# Mutations in an antibody Fv against a YdhG-like domain-containing protein

Target, a YdhG-like domain-containing protein: MAAPTSVEDYLAALPEGSRAALEKLRKTIKAAAPEATETISYQMPAFKDHGRLLVAYAAFKHHCSLFPASGAVIEALGEELRPYFTGKGTIRFHGDKPLPAALVEKVVKARLEENAARSRR

Starting Fv: VH: EVQLVQSGAEVKKPGESLKISCKGSGYSSEDFVVGWVRQMPGKGLEWMGIIIAEFMFIRYSPSFQGQVTISADKSISTAYLQWSSLKASDTAMYYCARVGFPGGGHVYSYYWGQGTLVTVSS VL: QSVLTQPPSVSGAPGQRVTISCTGSSSNIRDGNAVHWYQQLPGTAPKLLIYGNNKRSSGVPDRFSGSKSGTSASLAITGLQSEDEADYYCQSSDYLDLIWVFGGGTKLTVL

A model of the two together, with the target as the first chain:
Amino acid sequence: MAAPTSVEDYLAALPEGSRAALEKLRKTIKAAAPEATETISYQMPAFKDHGRLLVAYAAFKHHCSLFPASGAVIEALGEELRPYFTGKGTIRFHGDKPLPAALVEKVVKARLEENAARSRR
Amino acid sequence: EVQLVQSGAEVKKPGESLKISCKGSGYSSEDFVVGWVRQMPGKGLEWMGIIIAEFMFIRYSPSFQGQVTISADKSISTAYLQWSSLKASDTAMYYCARVGFPGGGHVYSYYWGQGTLVTVSS
Amino acid sequence: QSVLTQPPSVSGAPGQRVTISCTGSSSNIRDGNAVHWYQQLPGTAPKLLIYGNNKRSSGVPDRFSGSKSGTSASLAITGLQSEDEADYYCQSSDYLDLIWVFGGGTKLTVL
């Protein structure tokens, strides 16, 4: 399989369980940040907020991940993030148990606020 | 131009901790992607892992997962490789390399640091 | 385990052509995966020679060339010179797992 050039190509190449979980994740992010644009960055799907990384996501052999769990994300979500947080800047989940939409919405909101704060400087 | 400068050679004893560095120049702090490669004496190249600083993402080779820690400080364009407790078998040359993602979506290293020799012996 | 197999050594006389093979699997040397080649001179860091199967890195003479066919890749060196004596490594990536795979390396001896 060739390296993906679009988010659609990336998702289409995944096993069904991971594909369904990431399609749900993609939809939730899009709804939470409708002005964000989609791209492939470092061979993984990403949403950009006025040229800045908003979030990125990927499927791996044994799990899926949402990036980044920045300091602002960790502070905003606190204990709610604990079941998914490895302490290494990523949010991990298994394809058969997608991230709750409410959690994803909070991550996206925290990232939008973080990016907005950087832009005011 | 991109340059990668690694910290100097280390002589350590088993059980000691160590953190070596790889400082880059010539690219933005937000676009900082570095791989680490081990070369044991007389042996070939072994990929240890990659850090994509923008994503706060670290991918380890299965052989090195849990054996080392890769990190970065974007503000000073520096990647790190560290051990909490060195073993004699950690004696090797360690290279950092800039990871490229050119059109076609493949991964390769165009720029390499000079290497850091780590010697672990009693 | 390395899934990229290279011969441990090859040799040639000055002026001759040598080739170095890199044999993998459908998951790491097929379907648009790219193979890269590195030269490591004694006592130095590796240097990128060939990227994207067949593209020469800046400053690499055109007597170095790469190719890929099926699950195998090849580095060819023509007009062999004494300074070509080095270790050579192939490398590819697993696009789904973002894992680098190096071949075991080939020592080239110039006779």

Numbering is sequential along each chain. Target Y42 is surrounded by residues from the heavy-chain CDR loops. Heavy-chain CDR-H2 also covers a hydrophobic patch formed by target M44, L53, A56, F60 and F67, while light-chain CDR-L3 reaches target A3, Q43 and K61.

All structures and changes in binding described here are predictions, not measurements. Each mutant is made from and compared with the template, the best design up to that point.

## Heavy-chain V33->A + G100->V + V107->N

Heavy-chain V33 rests against target Y42, heavy-chain V107 grazes target Q43, and heavy-chain G100 makes no consistent contact. With these mutations in place, predicted binding is about the same as for the template, which is kept.

Alanine still reaches target Y42, and asparagine hydrogen-bonds to target Q43. Losses elsewhere may offset that gain, including the hydrogen bond from heavy-chain D31 to target Y42.

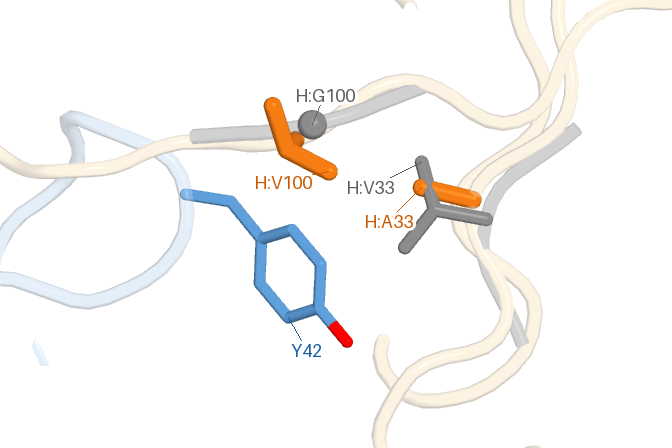
Heavy-chain V33->A + G100->V with target Y42, showing old side chains in gray, new ones in orange and target residues in blue. Here and below, any dashes link polar atoms that lie close in one sampled model; only those that persist from model to model count as bonds in the text.

## Light-chain N33->R

Light-chain N33, in CDR-L1, has no regular partner on the target. The binder bearing N33->R is predicted to engage the target about as tightly as the template does, and is set aside. Arginine finds no partner either, which probably explains the indifference.

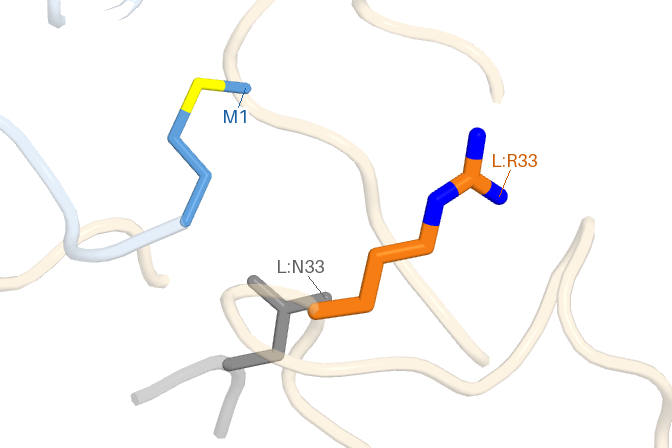
Light-chain N33->R with target M1.

## Heavy-chain H106->G + light-chain N33->R + D97->E

Heavy-chain H106 brushes target Q43, light-chain N33 makes no stable contact, and light-chain D97 hydrogen-bonds to the backbone of target K61. For this binder, the combination helps predicted binding, and the mutant becomes the template.

Glutamate keeps the hydrogen bond and also lies against target F60 and K61, plausibly through its extra methylene. Glycine and arginine only skim target Q43 and M1, respectively. N33->R alone is neutral, but the separate contributions here are unresolved.

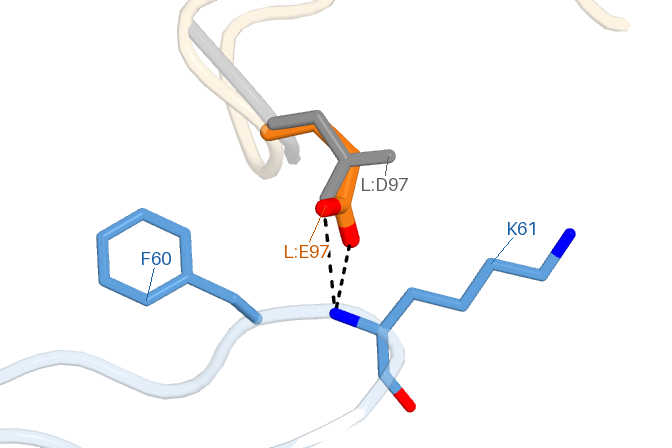
Light-chain D97->E with target F60 and K61.

## Heavy-chain D31->I

Heavy-chain D31, in CDR-H1, touches target Y42 only lightly in this template. With D31->I in place, predicted binding is far weaker than for the template.

No reliable bound structure emerges. Aspartate hydrogen-bonds to target Y42 in the starting design, so a branched nonpolar side chain may be a poor match for this polar setting.

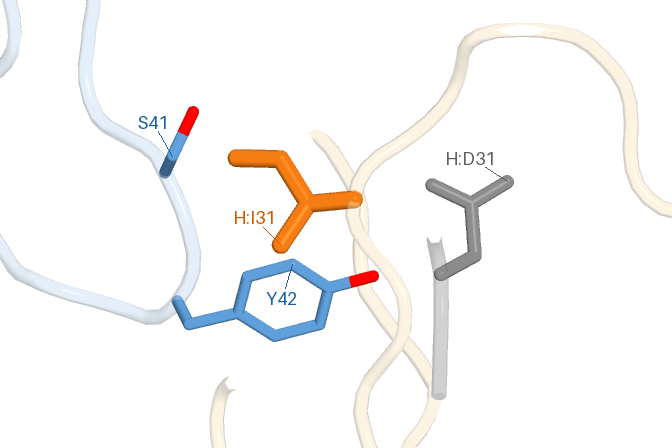
Heavy-chain D31->I with target S41 and Y42.

## Heavy-chain M56->S + F101->T + light-chain D31->A

Heavy-chain M56 lies along target P68, S70 and G89, and heavy-chain F101 against target Y42 and Q43. Light-chain D31 grazes target M1. The binder bearing these mutations is predicted to engage the target far less tightly than the template does.

Its placement on the target becomes uncertain. Shrinking two large hydrophobic side chains probably removes useful packing, though no single mutation can be blamed.

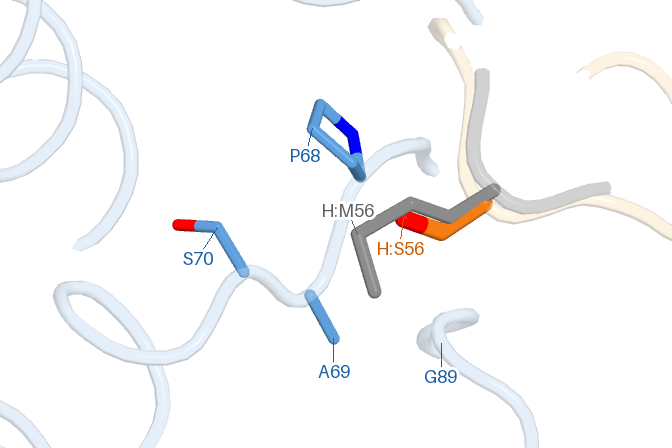
Heavy-chain M56->S with target P68, A69, S70 and G89.

## Heavy-chain F55->E + F57->T

Heavy-chain F55 nestles among target S41, Y42, M44, L53, A56 and F67, and heavy-chain F57 meets target F60 and F67. For this binder, the pair greatly hinders predicted binding.

The complex cannot be modelled with confidence. A likely reason is that both rings leave the hydrophobic patch, where burying a carboxylate would also carry a high desolvation cost.

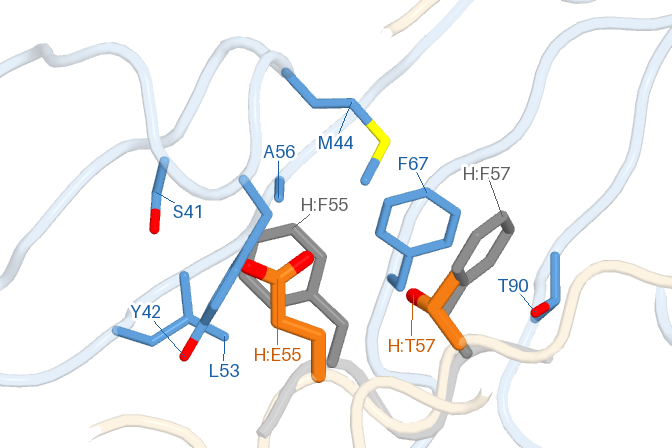
Heavy-chain F55->E + F57->T, laid onto the template's pose, with target S41, Y42, M44, L53, A56, F67 and T90.

## Heavy-chain E30->D + E54->L

Heavy-chain E30 skims target Y42. Heavy-chain E54 hydrogen-bonds to that tyrosine and sits against both it and target L53. With the pair in place, predicted binding is much weaker than for the template.

No dependable binding mode is found. Leucine's side chain cannot hydrogen-bond, which may account for the drop, although E30->D could contribute.

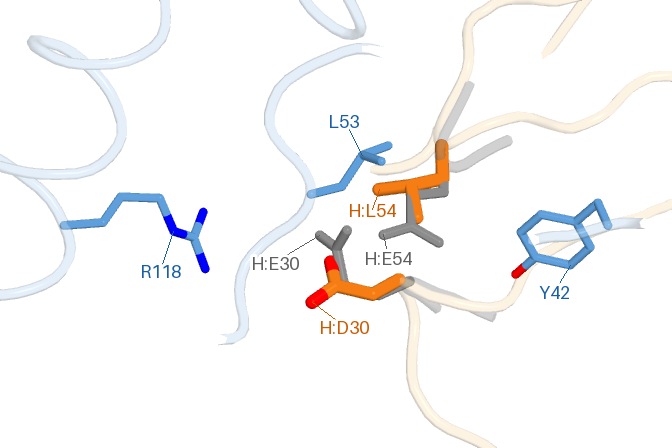
Heavy-chain E30->D + E54->L with target Y42, L53 and R118.

## Heavy-chain D31->N + M56->S

Heavy-chain D31 lightly touches target Y42, while heavy-chain M56 spans target P68, S70 and G89. The binder bearing both mutations is expected to engage the target much less tightly than the template does.

Asparagine keeps the faint contact, but serine merely brushes target K88, G89 and T90. It seems too short to replace methionine against these loops. Losing the aspartate's charge may matter as well.

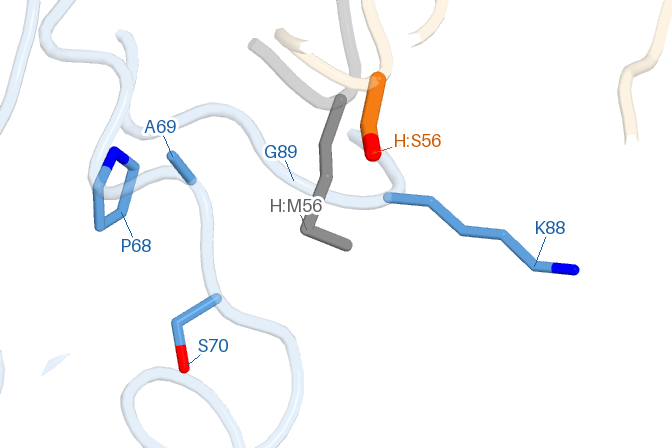
Heavy-chain M56->S with target P68, A69, S70, K88 and G89.

## Heavy-chain F101->K + light-chain L98->W

Heavy-chain F101 contacts target Y42 and Q43, and light-chain L98 contacts target M44. For this binder, the pair is roughly binding-neutral in the prediction, so the template stays.

Lysine makes no lasting contact, while tryptophan reaches both target M44 and Y42. The new ring may compensate for the one removed.

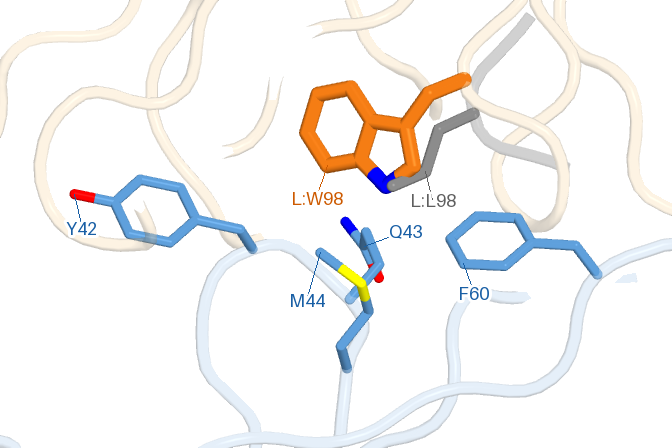
Light-chain L98->W with target Y42, Q43, M44 and F60.

## Heavy-chain P102->Q

Heavy-chain P102, in CDR-H3, just reaches target Q43. With P102->Q in place, computed binding is about the same as for the template, and the mutation is not kept. Glutamine's contact is equally marginal, suggesting that this template depends little on the side chain.

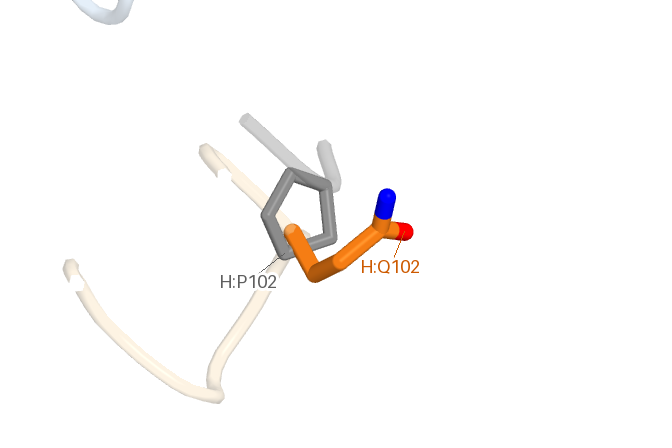
Heavy-chain P102->Q, with no target residue near enough to draw.

## Heavy-chain M56->S + F101->S

Heavy-chain M56 covers target P68, S70 and G89, and heavy-chain F101 leans on target Y42 and Q43. The binder bearing both serines is predicted to engage the target far less tightly than the template does.

The bound arrangement is uncertain. Small polar side chains presumably leave both surfaces uncovered, with no new ring to compensate.

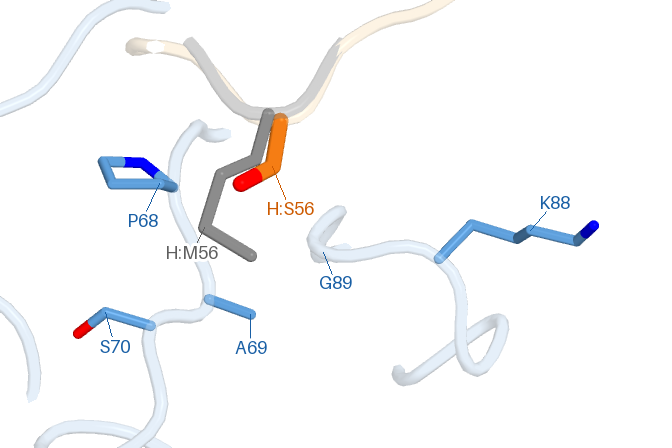
Heavy-chain M56->S with target P68, A69, S70, K88 and G89.

## Heavy-chain V107->N

Heavy-chain V107, in CDR-H3, grazes target Q43. For this binder, V107->N helps predicted binding and joins the template.

Asparagine also only grazes target Q43, so the contacts do not explain the gain. The same mutation is part of the neutral first mutant, which suggests that its effect depends on the surrounding sequence.

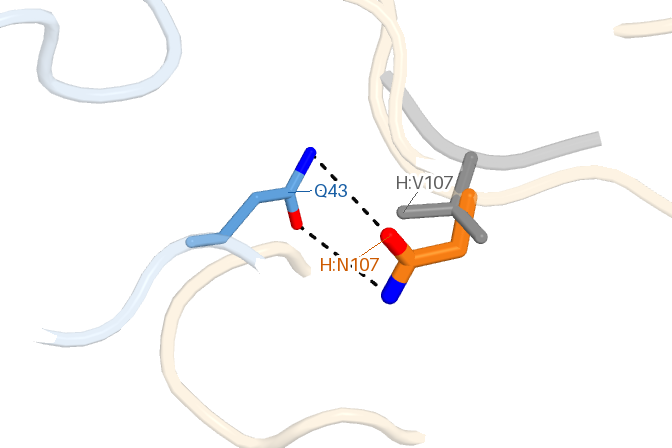
Heavy-chain V107->N with target Q43.

## Heavy-chain G104->S + light-chain L98->F

Heavy-chain G104 brushes target A3, and in this template light-chain L98 rests on target M44 and F60. With the pair in place, predicted binding is stronger than for the template, and both mutations are carried forward.

Serine has no consistent partner, while phenylalanine keeps leucine's and may fit their sulfur and aromatic surfaces better. Heavy-chain P102 now settles against target Q43, and some light-chain contacts near the target's N-terminus disappear. Either mutation could be responsible.

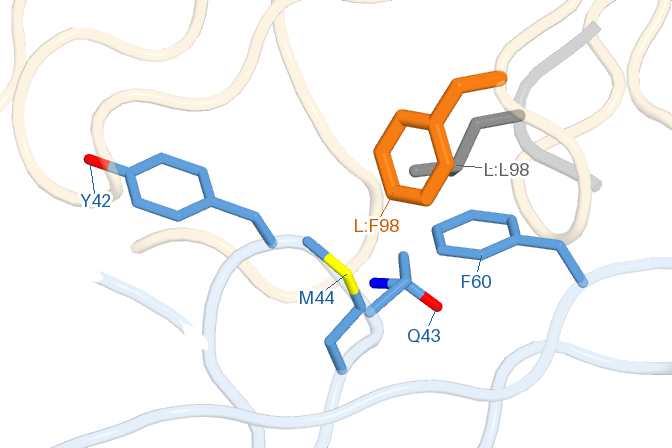
Light-chain L98->F with target Y42, Q43, M44 and F60.

## Heavy-chain F101->S + light-chain N28->Y

Heavy-chain F101 lies against target Y42, and light-chain N28 makes no regular contact. The binder bearing this pair is predicted to engage the target far less tightly than the template does.

Serine scarcely reaches target Y42, and the new tyrosine finds no partner. Lost ring packing is the likelier cause, apparently outweighing new hydrogen bonds from heavy-chain D31 and N107 to target Y42 and Q43, respectively.

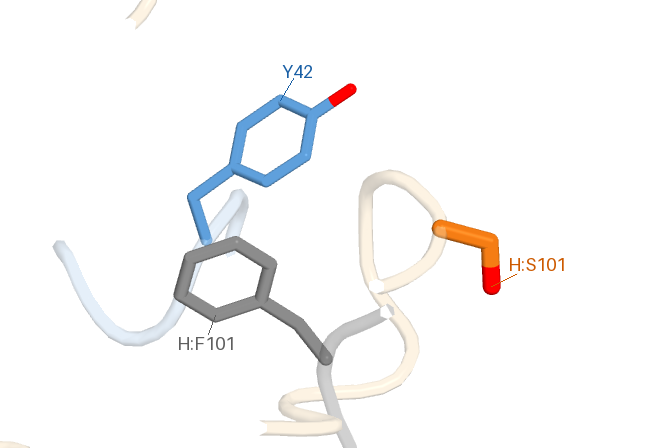
Heavy-chain F101->S with target Y42, the template laid onto the mutant's pose.

## The final design

The best design overall: VH: EVQLVQSGAEVKKPGESLKISCKGSGYSSEDFVVGWVRQMPGKGLEWMGIIIAEFMFIRYSPSFQGQVTISADKSISTAYLQWSSLKASDTAMYYCARVGFPGSGGNYSYYWGQGTLVTVSS VL: QSVLTQPPSVSGAPGQRVTISCTGSSSNIRDGRAVHWYQQLPGTAPKLLIYGNNKRSSGVPDRFSGSKSGTSASLAITGLQSEDEADYYCQSSDYLEFIWVFGGGTKLTVL

It carries heavy-chain G104->S + H106->G + V107->N and light-chain N33->R + D97->E + L98->F. Its predicted binding is far stronger than that of the starting Fv, and its interface is modelled with confidence.

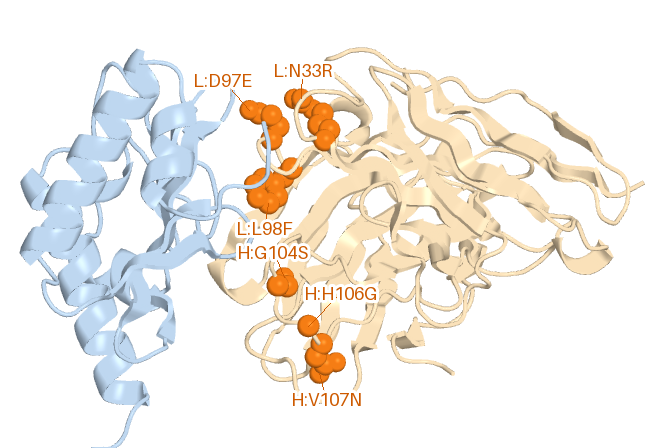
The final complex, with the target pale blue, the binder pale orange and side chains that differ from the start as orange spheres.

## What this target wants from a binder

The predictions favor enclosing target Y42 with both polar and nonpolar groups: carboxylates at heavy-chain D31 and E54 for hydrogen bonds, and heavy-chain V33, I52 and F101 for packing. They favor aromatic rings on the hydrophobic patch, at heavy-chain F55 and F57 and light-chain F98, and the long hydrophobic heavy-chain M56 against target P68, S70 and G89. Light-chain E97 appears to suit target F60 and K61, and asparagine is preferred to valine at heavy-chain 107. Apart from heavy-chain 31 and 107, these preferences are inferred from combined mutations or contacts alone.

The changes to avoid are nonpolar replacements for heavy-chain D31 or E54, charged or small polar residues on the hydrophobic patch, serine at heavy-chain 56, and removal of heavy-chain F101 without another ring to cover target Y42.